Researcher: How does a nanobody grip a surface where greasy side chains lie among charges and exposed backbone? That is the problem posed by this site on a DUF5611 domain-containing protein from Euryarchaeota.

The target is: MQEYKLKRGFKPETDRIHECLKEAFPSEIKEEDGKFVTSYGVLSKITVWIEGKKLAVDTESDTSMTDDELILDSNKRFRDFLYAATGYTAKERLKQAKKEVSK

The starting nanobody is: QVQLVESGGGLVQAGGSLRLSCAASRYTDSIKVMAWFRRAPGKEREFVAAIRVKTGITYYADSVKGRFTISRDHAKNTVSLQMNSLRPEDTAVYYCAISKTLLGFDEELYYDYWGQGTRVTVSA

A model of the two together, with the target as the first chain:
């Protein structure tokens, strides 16, 4: 499970996060216990929710998958989702995670 | 808890070769990817190569493709990095890392265990 900061202008609102998921993944999205659940490619389960003012994400992977193109596409779509939802690039998110550890 | 110990670093002339090795203190079924990252002086840690534990499928950063080879000894729970045609730009501390996920195998954020690093210096 990872928690992600939201850039200014990227509101911690469940409807917005739901739309970000729909844009990134072609799969059906289910709502379970206030969380959105979907899957795609190597990601056998993707669970997202709002935790305070942050985006919370939990993932499970299909470790038996051998289709490299689908694995790469799954990773790209997930990276695209995080960019759309948080407003930060992967590099910016890494810097934020390092700042939190060093406090 | 998994402890990682890198070895094989050193000083080598440009065009030379080195082989890095990384031993994990124990194997668990949760380990999905073993990888090498590096940090050059004054720079951020960057992805070098990864290997999937179950399938042996490998991935490389563009800067090392064709020169570096990652391999794994399943029986000894070790991963190696054969570095050929070394350049001064390859000078860095090299870190072994392990991930429990196939997600973001080229991103430092998704790696769970890290070694202390081994220094590689490539002289002109």
């Amino acid at each position: 499970m990872q928690e992600y900061k939201l850039k200014r202008g990227f509101k911690p609102e469940t409807d917005r996060i739901h739309e970000c998921l729909k844009e990134a993944f072609p799969s059906e999205i289910k709502e379970e216990d206030g969380k959105f659940v979907t899957s795609y490619g190597v990601l056998s389960k993707i669970t997202v929710w709002i935790e305070g003012k942050k985006l919370a994400v939990d993932t499970e992977s299909d470790t038996s998958m051998t289709d490299d193109e689908l694995i790469l596409d799954s990773n790209k779509r997930f990276r695209d989702f995080l960019y759309a939802a948080t407003g930060y690039t992967a590099k910016e998110r890494l810097k934020q995670a390092k700042k939190e550890v060093s406090k | 808890q998994v402890q990682l110990v890198e070895s094989g670093g050193g000083l080598v002339q440009a065009g030379g070769s080195l082989r890095l090795s990384c031993a994990a203190s124990r194997y668990t079924d949760s380990i999905k990817v073993m990888a090498w990252f590096r940090r050059a002086p004054g720079k951020e840690r960057e992805f070098v190569a990864a290997i999937r534990v179950k399938t042996g499928i490998t991935y490389y950063a563009d800067s090392v493709k064709g020169r570096f080879t990652i391999s794994r000894d399943h029986a000894k729970n070790t991963v190696s990095l054969q570095m050929n045609s070394l350049r001064p730009e390859d000078t860095a501390v090299y870190y072994c890392a392990i991930s429990k996920t196939l997600l973001g195998f080229d991103e430092e954020l998704y790696y769970d265990y890290w070694g202390q690093g081994t220094r590689v210096t490539v002289s002109a």

Modeller: Every structure and binding outcome here is computed from a model of the interface, not measured. Numbering runs sequentially along each chain, without an antibody scheme. Each trial edits the best design so far, and CDR1, CDR2 and CDR3 are its binding loops.

Researcher: Take Ile57Lys+Leu102Tyr. In CDR2, Ile57 rests against target Asp68. In CDR3, Leu102 touches target Val42, and its backbone hydrogen-bonds to target Asn75. Does the pair weaken the interaction?

Modeller: Yes, the predicted interaction weakens, so both edits are dropped. The variant cannot be placed reliably on the target, and neither edit can be blamed alone.

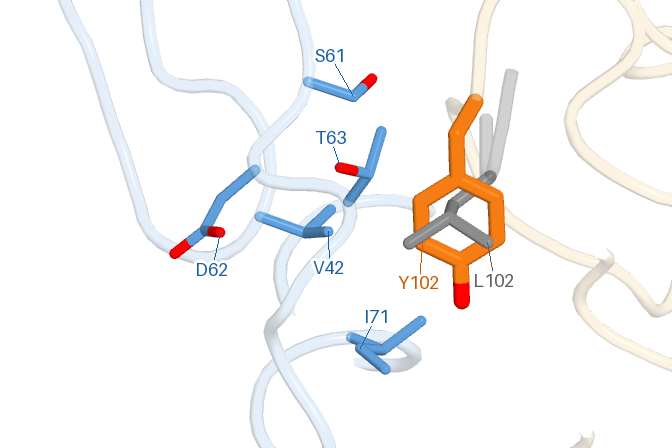
Leu102Tyr near target Val42, Ser61 and Thr63, with the old side chain gray, the new one orange and target residues blue. Only one of the repeated predictions is pictured each time, with dashes for its possible hydrogen bonds; the discussion ignores those that don't recur across predictions.

Researcher: Characterise Tyr59Arg+Glu108Gln. Tyr59 in CDR2 hydrogen-bonds to target Asp68, while Glu108 in CDR3 touches target Leu94 and forms a salt bridge with target Lys98.

Modeller: Unfavourable: predicted binding suffers. The new geometry is uncertain. Neutral glutamine cannot keep a salt bridge, which may contribute.

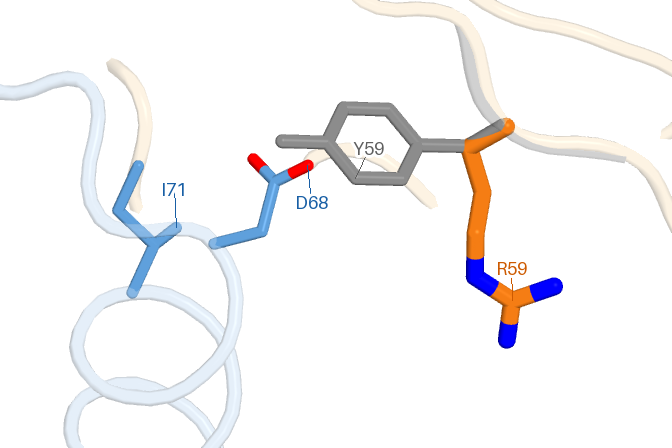
Tyr59Arg laid onto the earlier pose, near target Asp68 and Ile71.

Researcher: Glu107Ile replaces a CDR3 acid that pairs with target Arg79. Is it an improvement?

Modeller: No, a predicted regression. No dependable arrangement emerges, but a branched hydrocarbon plausibly makes a poor neighbour for charged arginine.

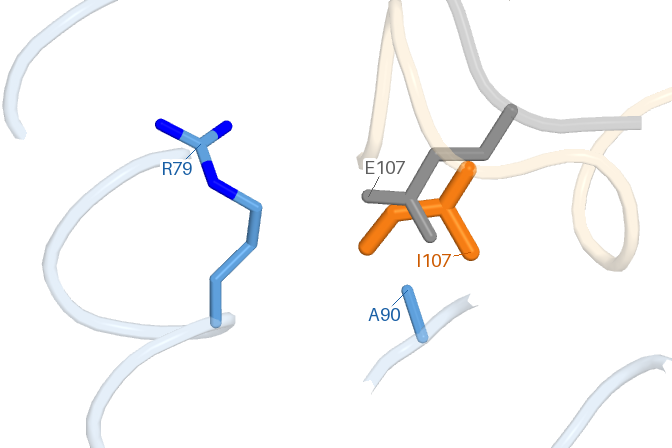
Glu107Ile near target Arg79 and Ala90.

Researcher: Consider Arg52Leu+Phe105Pro. Arg52 in CDR2 hydrogen-bonds to the backbone of target Thr63 and Met65, and Phe105 in CDR3 leans on target Leu72. Is the binder likely to become stickier?

Modeller: No, it is predicted to be about the same, and neither edit is kept. Its contacts are unresolved, and the two effects could be small or could cancel.

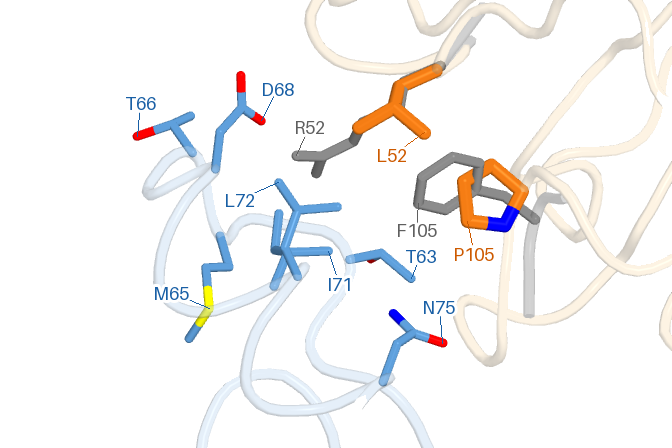
Arg52Leu+Phe105Pro laid onto the earlier pose, near target Thr63, Met65 and Leu72.

Researcher: Statement: Glu108Thr, at the position contacting target Leu94 and Lys98, would impair recognition. True?

Modeller: True, predicted recognition is impaired. The placement is doubtful, but threonine is shorter and uncharged, so losing the attraction to that lysine is a likely cause.

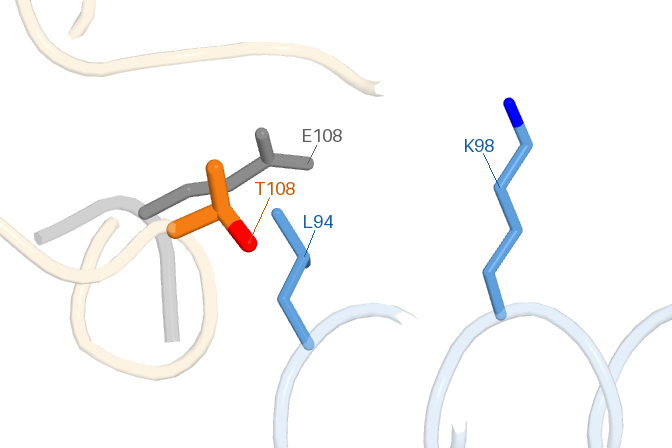
Glu108Thr near target Leu94 and Lys98.

Researcher: Tyr110Trp changes a CDR3 residue that hydrogen-bonds to target Tyr4. Does it weaken the interaction?

Modeller: Yes, the computed interaction is weaker, and the starting design stays. Tryptophan is bulkier and lacks the hydroxyl, although without a trustworthy structure that explanation is tentative.

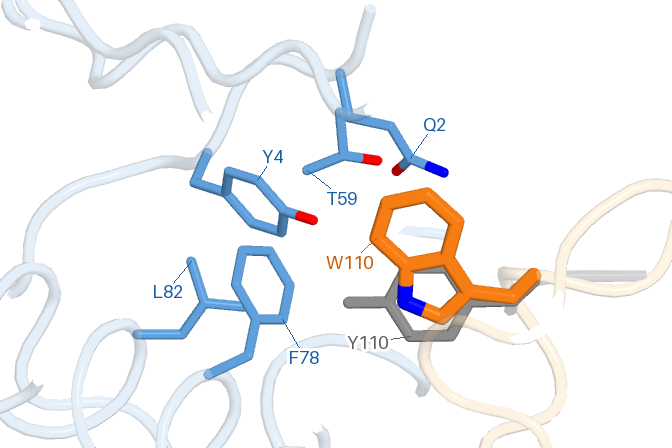
Tyr110Trp near target Tyr4, Phe78 and Leu82.

Researcher: Characterise Lys32Asp, in CDR1, where the lysine lies against target Thr63.

Modeller: Favourable: predicted binding improves, and the edit is carried forward. Aspartate touches the same threonine, so the contacts do not explain the gain. A shorter side chain or less positive charge may suit this spot.

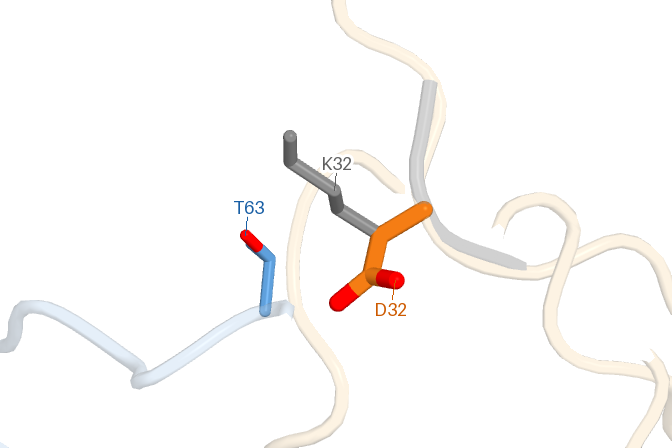
Lys32Asp beside target Thr63.

Researcher: Arg52Leu+Glu107Gln replaces the arginine bonded to the backbone of target Thr63 and Met65, and the glutamate paired with target Arg79. Is this an improvement?

Modeller: Yes, a large predicted improvement, and both edits stay. Leu52 only grazes target Ile71, while Gln107 rests against target Arg79 without a salt bridge. Binder Thr55 gains contact with target Ser64, and binder Ile57 with target Asp68. Binder Tyr59 shifts its hydrogen bond to that aspartate's backbone, and binder Asp32 leaves target Thr63. CDR2 may settle better, but neither edit earns the credit alone.

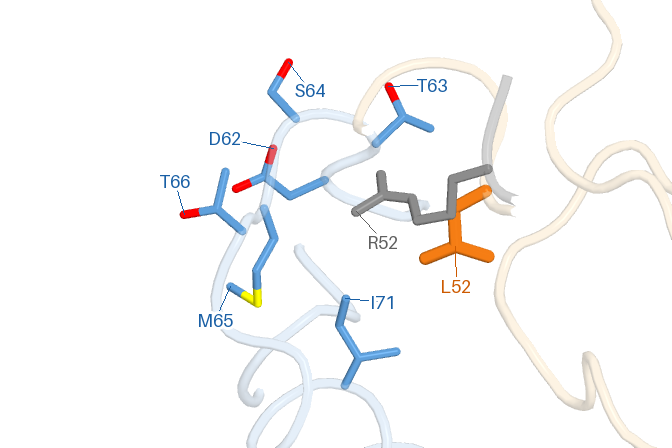
Arg52Leu near target Thr63, Met65 and Ile71.

Researcher: Lys54Leu alters a CDR2 residue touching target Thr63. Is it likely to make the binder stickier?

Modeller: No, it is predicted to be far less sticky, so it is discarded. Its position on the target is unclear. Leucine's side chain cannot hydrogen-bond, which may matter beside this polar target loop.

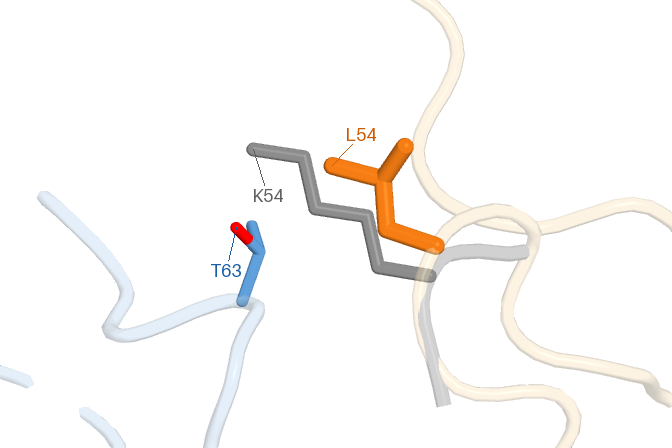
Lys54Leu laid onto the earlier pose, beside target Thr63.

Researcher: Statement: Lys54Asn, at that same contact with target Thr63, would impair recognition. True?

Modeller: Not true; predicted recognition improves, and the edit is kept. Asn54 still touches the threonine and now hydrogen-bonds to its backbone. Binder Asp32 regains contact there, while binder Thr101 and the backbone of binder Leu102 gain hydrogen bonds to target Ser61. A short amide seems to match this loop better than lysine or leucine.

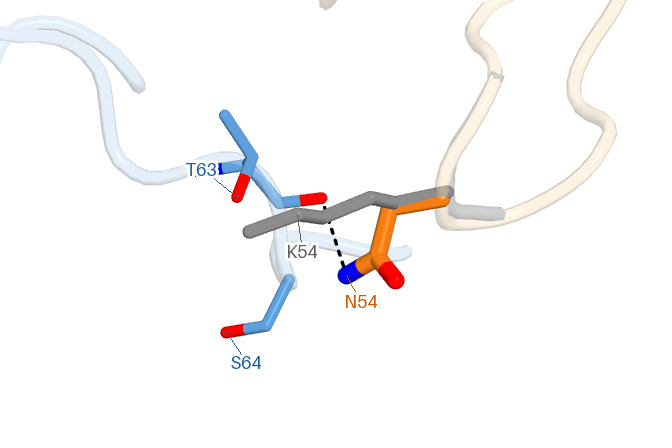
Lys54Asn near target Thr63 and Ser64.

Researcher: Ile57Leu moves the branch of a side chain lying against target Thr66 and Asp68. Does it weaken the interaction?

Modeller: Yes, the modelled interaction weakens greatly, so isoleucine stays. Leu57 keeps only the threonine contact. Binder Tyr59 and Thr101 lose their hydrogen bonds, and binder Asp32 loses its contact. The two side chains are similarly greasy, so shape probably matters here.

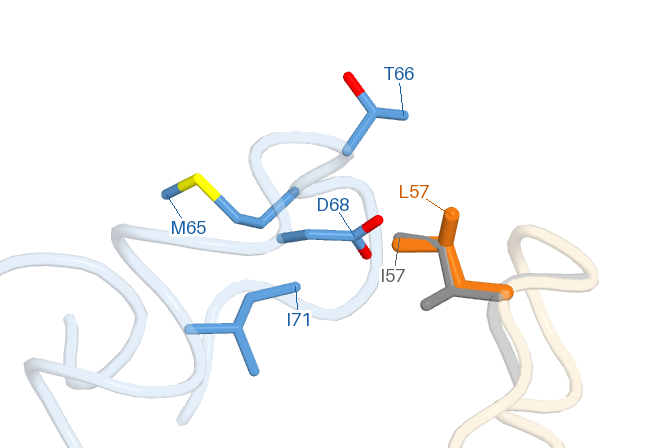
Ile57Leu near target Thr66 and Asp68.

Researcher: Characterise Tyr59Trp. The tyrosine now bonds to the backbone of target Asp68 and sits against that residue and target Leu72.

Modeller: Very unfavourable: predicted binding suffers badly. Trp59 hydrogen-bonds to target Asp68 and touches target Ile71, but binder Asn54 and Leu102 lose their packing against target Thr63 and Ser61, respectively. The larger ring may push neighbouring contacts out of register.

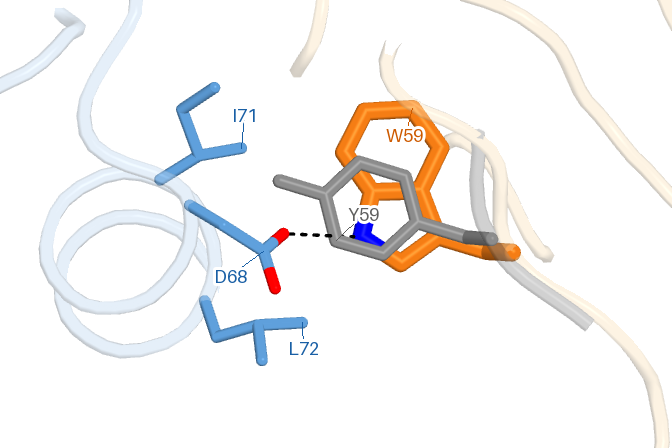
Tyr59Trp near target Asp68, Ile71 and Leu72.

Researcher: Does Tyr59Leu, replacing the same ring beside target Asp68 and Leu72, represent an improvement?

Modeller: No, a computed regression, and tyrosine remains. Leu59 merely brushes the aspartate. It probably lacks the reach to fill this space, and it has no hydroxyl to offer.

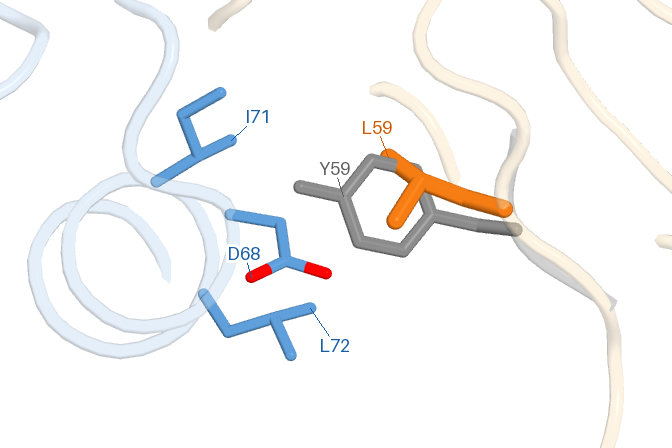
Tyr59Leu near target Asp68, Ile71 and Leu72.

Researcher: Consider Asn54Lys+Gly104Leu. Asn54 bonds to the backbone of target Thr63, and the backbone of Gly104, in CDR3, bonds to target Asn75. Is the variant likely to be stickier?

Modeller: No, it is expected to be less sticky, and both edits are dropped. Lys54 touches target Thr63 and bonds to target Ser64. Leu104 keeps the backbone bond and adds packing against target Asn75, Phe78 and Arg79, yet binder Asp32, Thr101 and Leu102 lose contacts. Restoring the less favoured lysine could explain the decline, so the leucine's own effect is unknown.

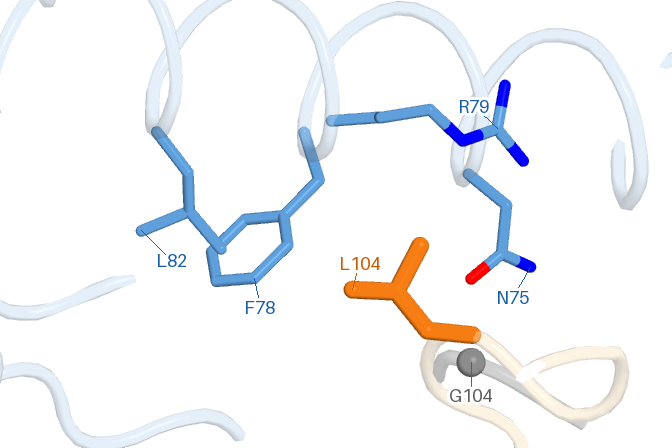
Gly104Leu near target Asn75, Phe78 and Arg79.

Researcher: In Leu103Lys+Glu108Arg, the CDR3 leucine being replaced nestles among target Leu43, Thr59 and Phe78, and the glutamate contacts target Leu94 and Lys98. Statement: the pair would impair recognition. True?

Modeller: True, predicted recognition is severely impaired, and no reliable complex emerges. One edit would put a charge in a mostly greasy patch, and the other would face a like charge. Either could be responsible.

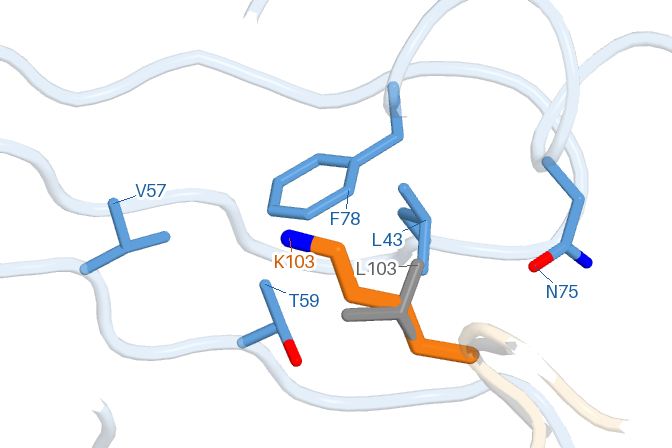
Leu103Lys laid onto the earlier pose, near target Leu43, Thr59 and Phe78.

Researcher: Tyr110Phe removes the hydroxyl from the residue bonded to target Tyr4. Does it weaken the interaction?

Modeller: Yes, predicted binding weakens. Phe110 lies against target Phe78 and binder Leu109 gains contact with target Arg93, but binder Asp32, Thr101 and Leu102 lose contacts. Together with the tryptophan result, this suggests that the hydroxyl matters.

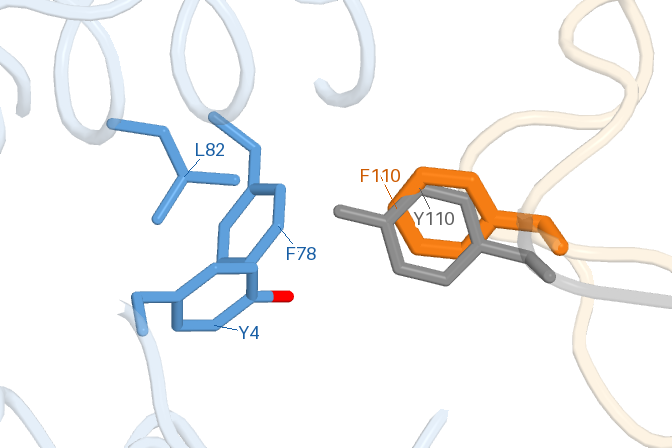
Tyr110Phe near target Tyr4 and Phe78.

Researcher: Characterise Glu108Ile, where the glutamate touches target Leu94 and pairs with target Lys98.

Modeller: Strongly unfavourable: computed binding falls sharply. Ile108 keeps the leucine contact but loses the salt bridge, and binder Asp32 and Thr101 lose contacts too. Binder framework Arg39 no longer sits near the like charge of target Lys98, which apparently does not compensate. As with threonine, the missing negative charge is the likely cost.

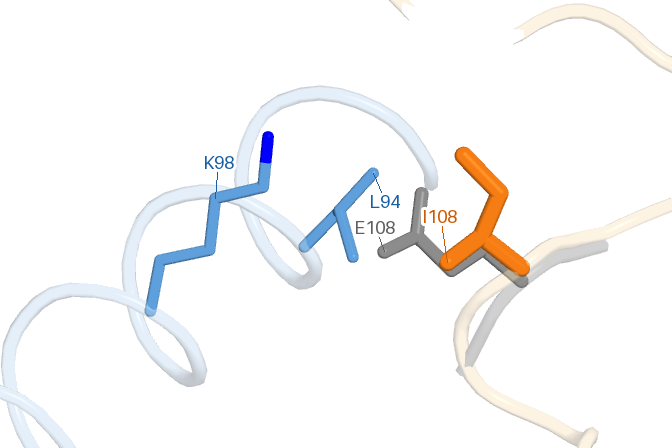
Glu108Ile near target Leu94 and Lys98.

Researcher: Phe105Leu replaces a ring that now spans target Ile71, Leu72 and Asn75. Is it likely to make the binder stickier?

Modeller: No, it is predicted to be much less sticky. Leu105 reaches only the asparagine, suggesting that the broad ring helps cover the helix's greasy face in this design.

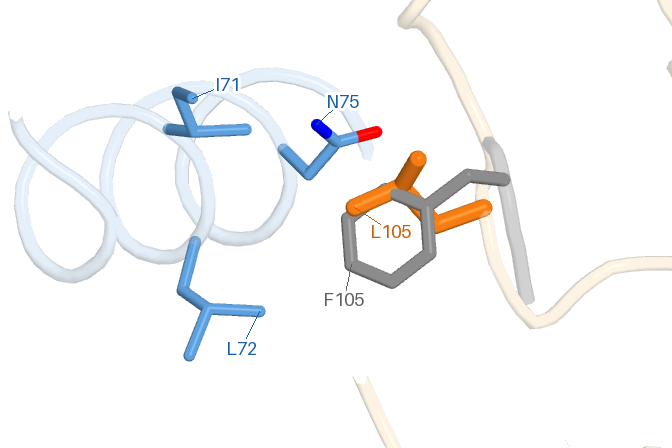
Phe105Leu near target Ile71, Leu72 and Asn75.

Researcher: Which design ranks highest overall?

Modeller: The one carrying Lys32Asp+Arg52Leu+Lys54Asn+Glu107Gln. It is predicted to bind far better than the start, and its interface is modelled with confidence.

Its sequence is: QVQLVESGGGLVQAGGSLRLSCAASRYTDSIDVMAWFRRAPGKEREFVAAILVNTGITYYADSVKGRFTISRDHAKNTVSLQMNSLRPEDTAVYYCAISKTLLGFDQELYYDYWGQGTRVTVSA

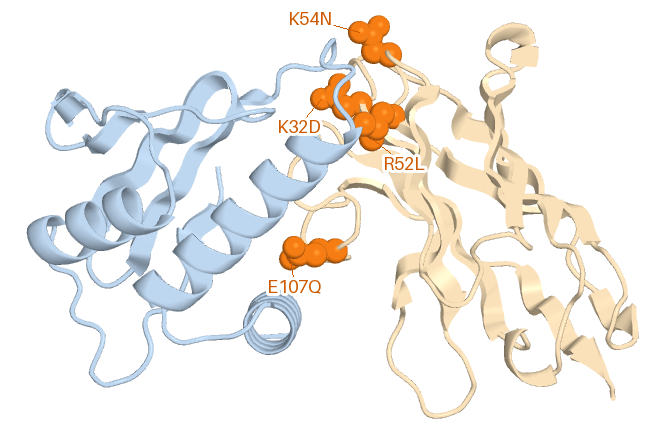
The whole final complex, with the target pale blue, the binder pale orange and side chains that differ from the start as orange spheres.

Researcher: What does this target want from a binder?

Modeller: The predictions favour a greasy CDR3 centre: Leu102 on target Val42, Leu103 against target Leu43 and Phe78, and aromatic Phe105 across target Ile71 and Leu72. Hydrogen bonds to target Ser61 and Asn75 accompany it. Further along, they favour acidic Glu108 facing target Lys98, and Tyr110 offering its hydroxyl to target Tyr4.

Beside target Thr63, they prefer the binder's short, polar Asp32 and Asn54. Around target Asp68, they prefer the particular shapes of binder Ile57 and Tyr59. Binder Leu52 and Gln107 are favoured as a pair, so some hydrogen bonds and salt bridges appear expendable.

They argue against hydrocarbon replacements at binder positions 54, 107 and 108, and against positive charges at 103 and 108 together. Even conservative swaps at 57, 59, 105 and 110 lower predicted binding, so a side chain there should match its target partner in reach, shape and hydrogen bonding.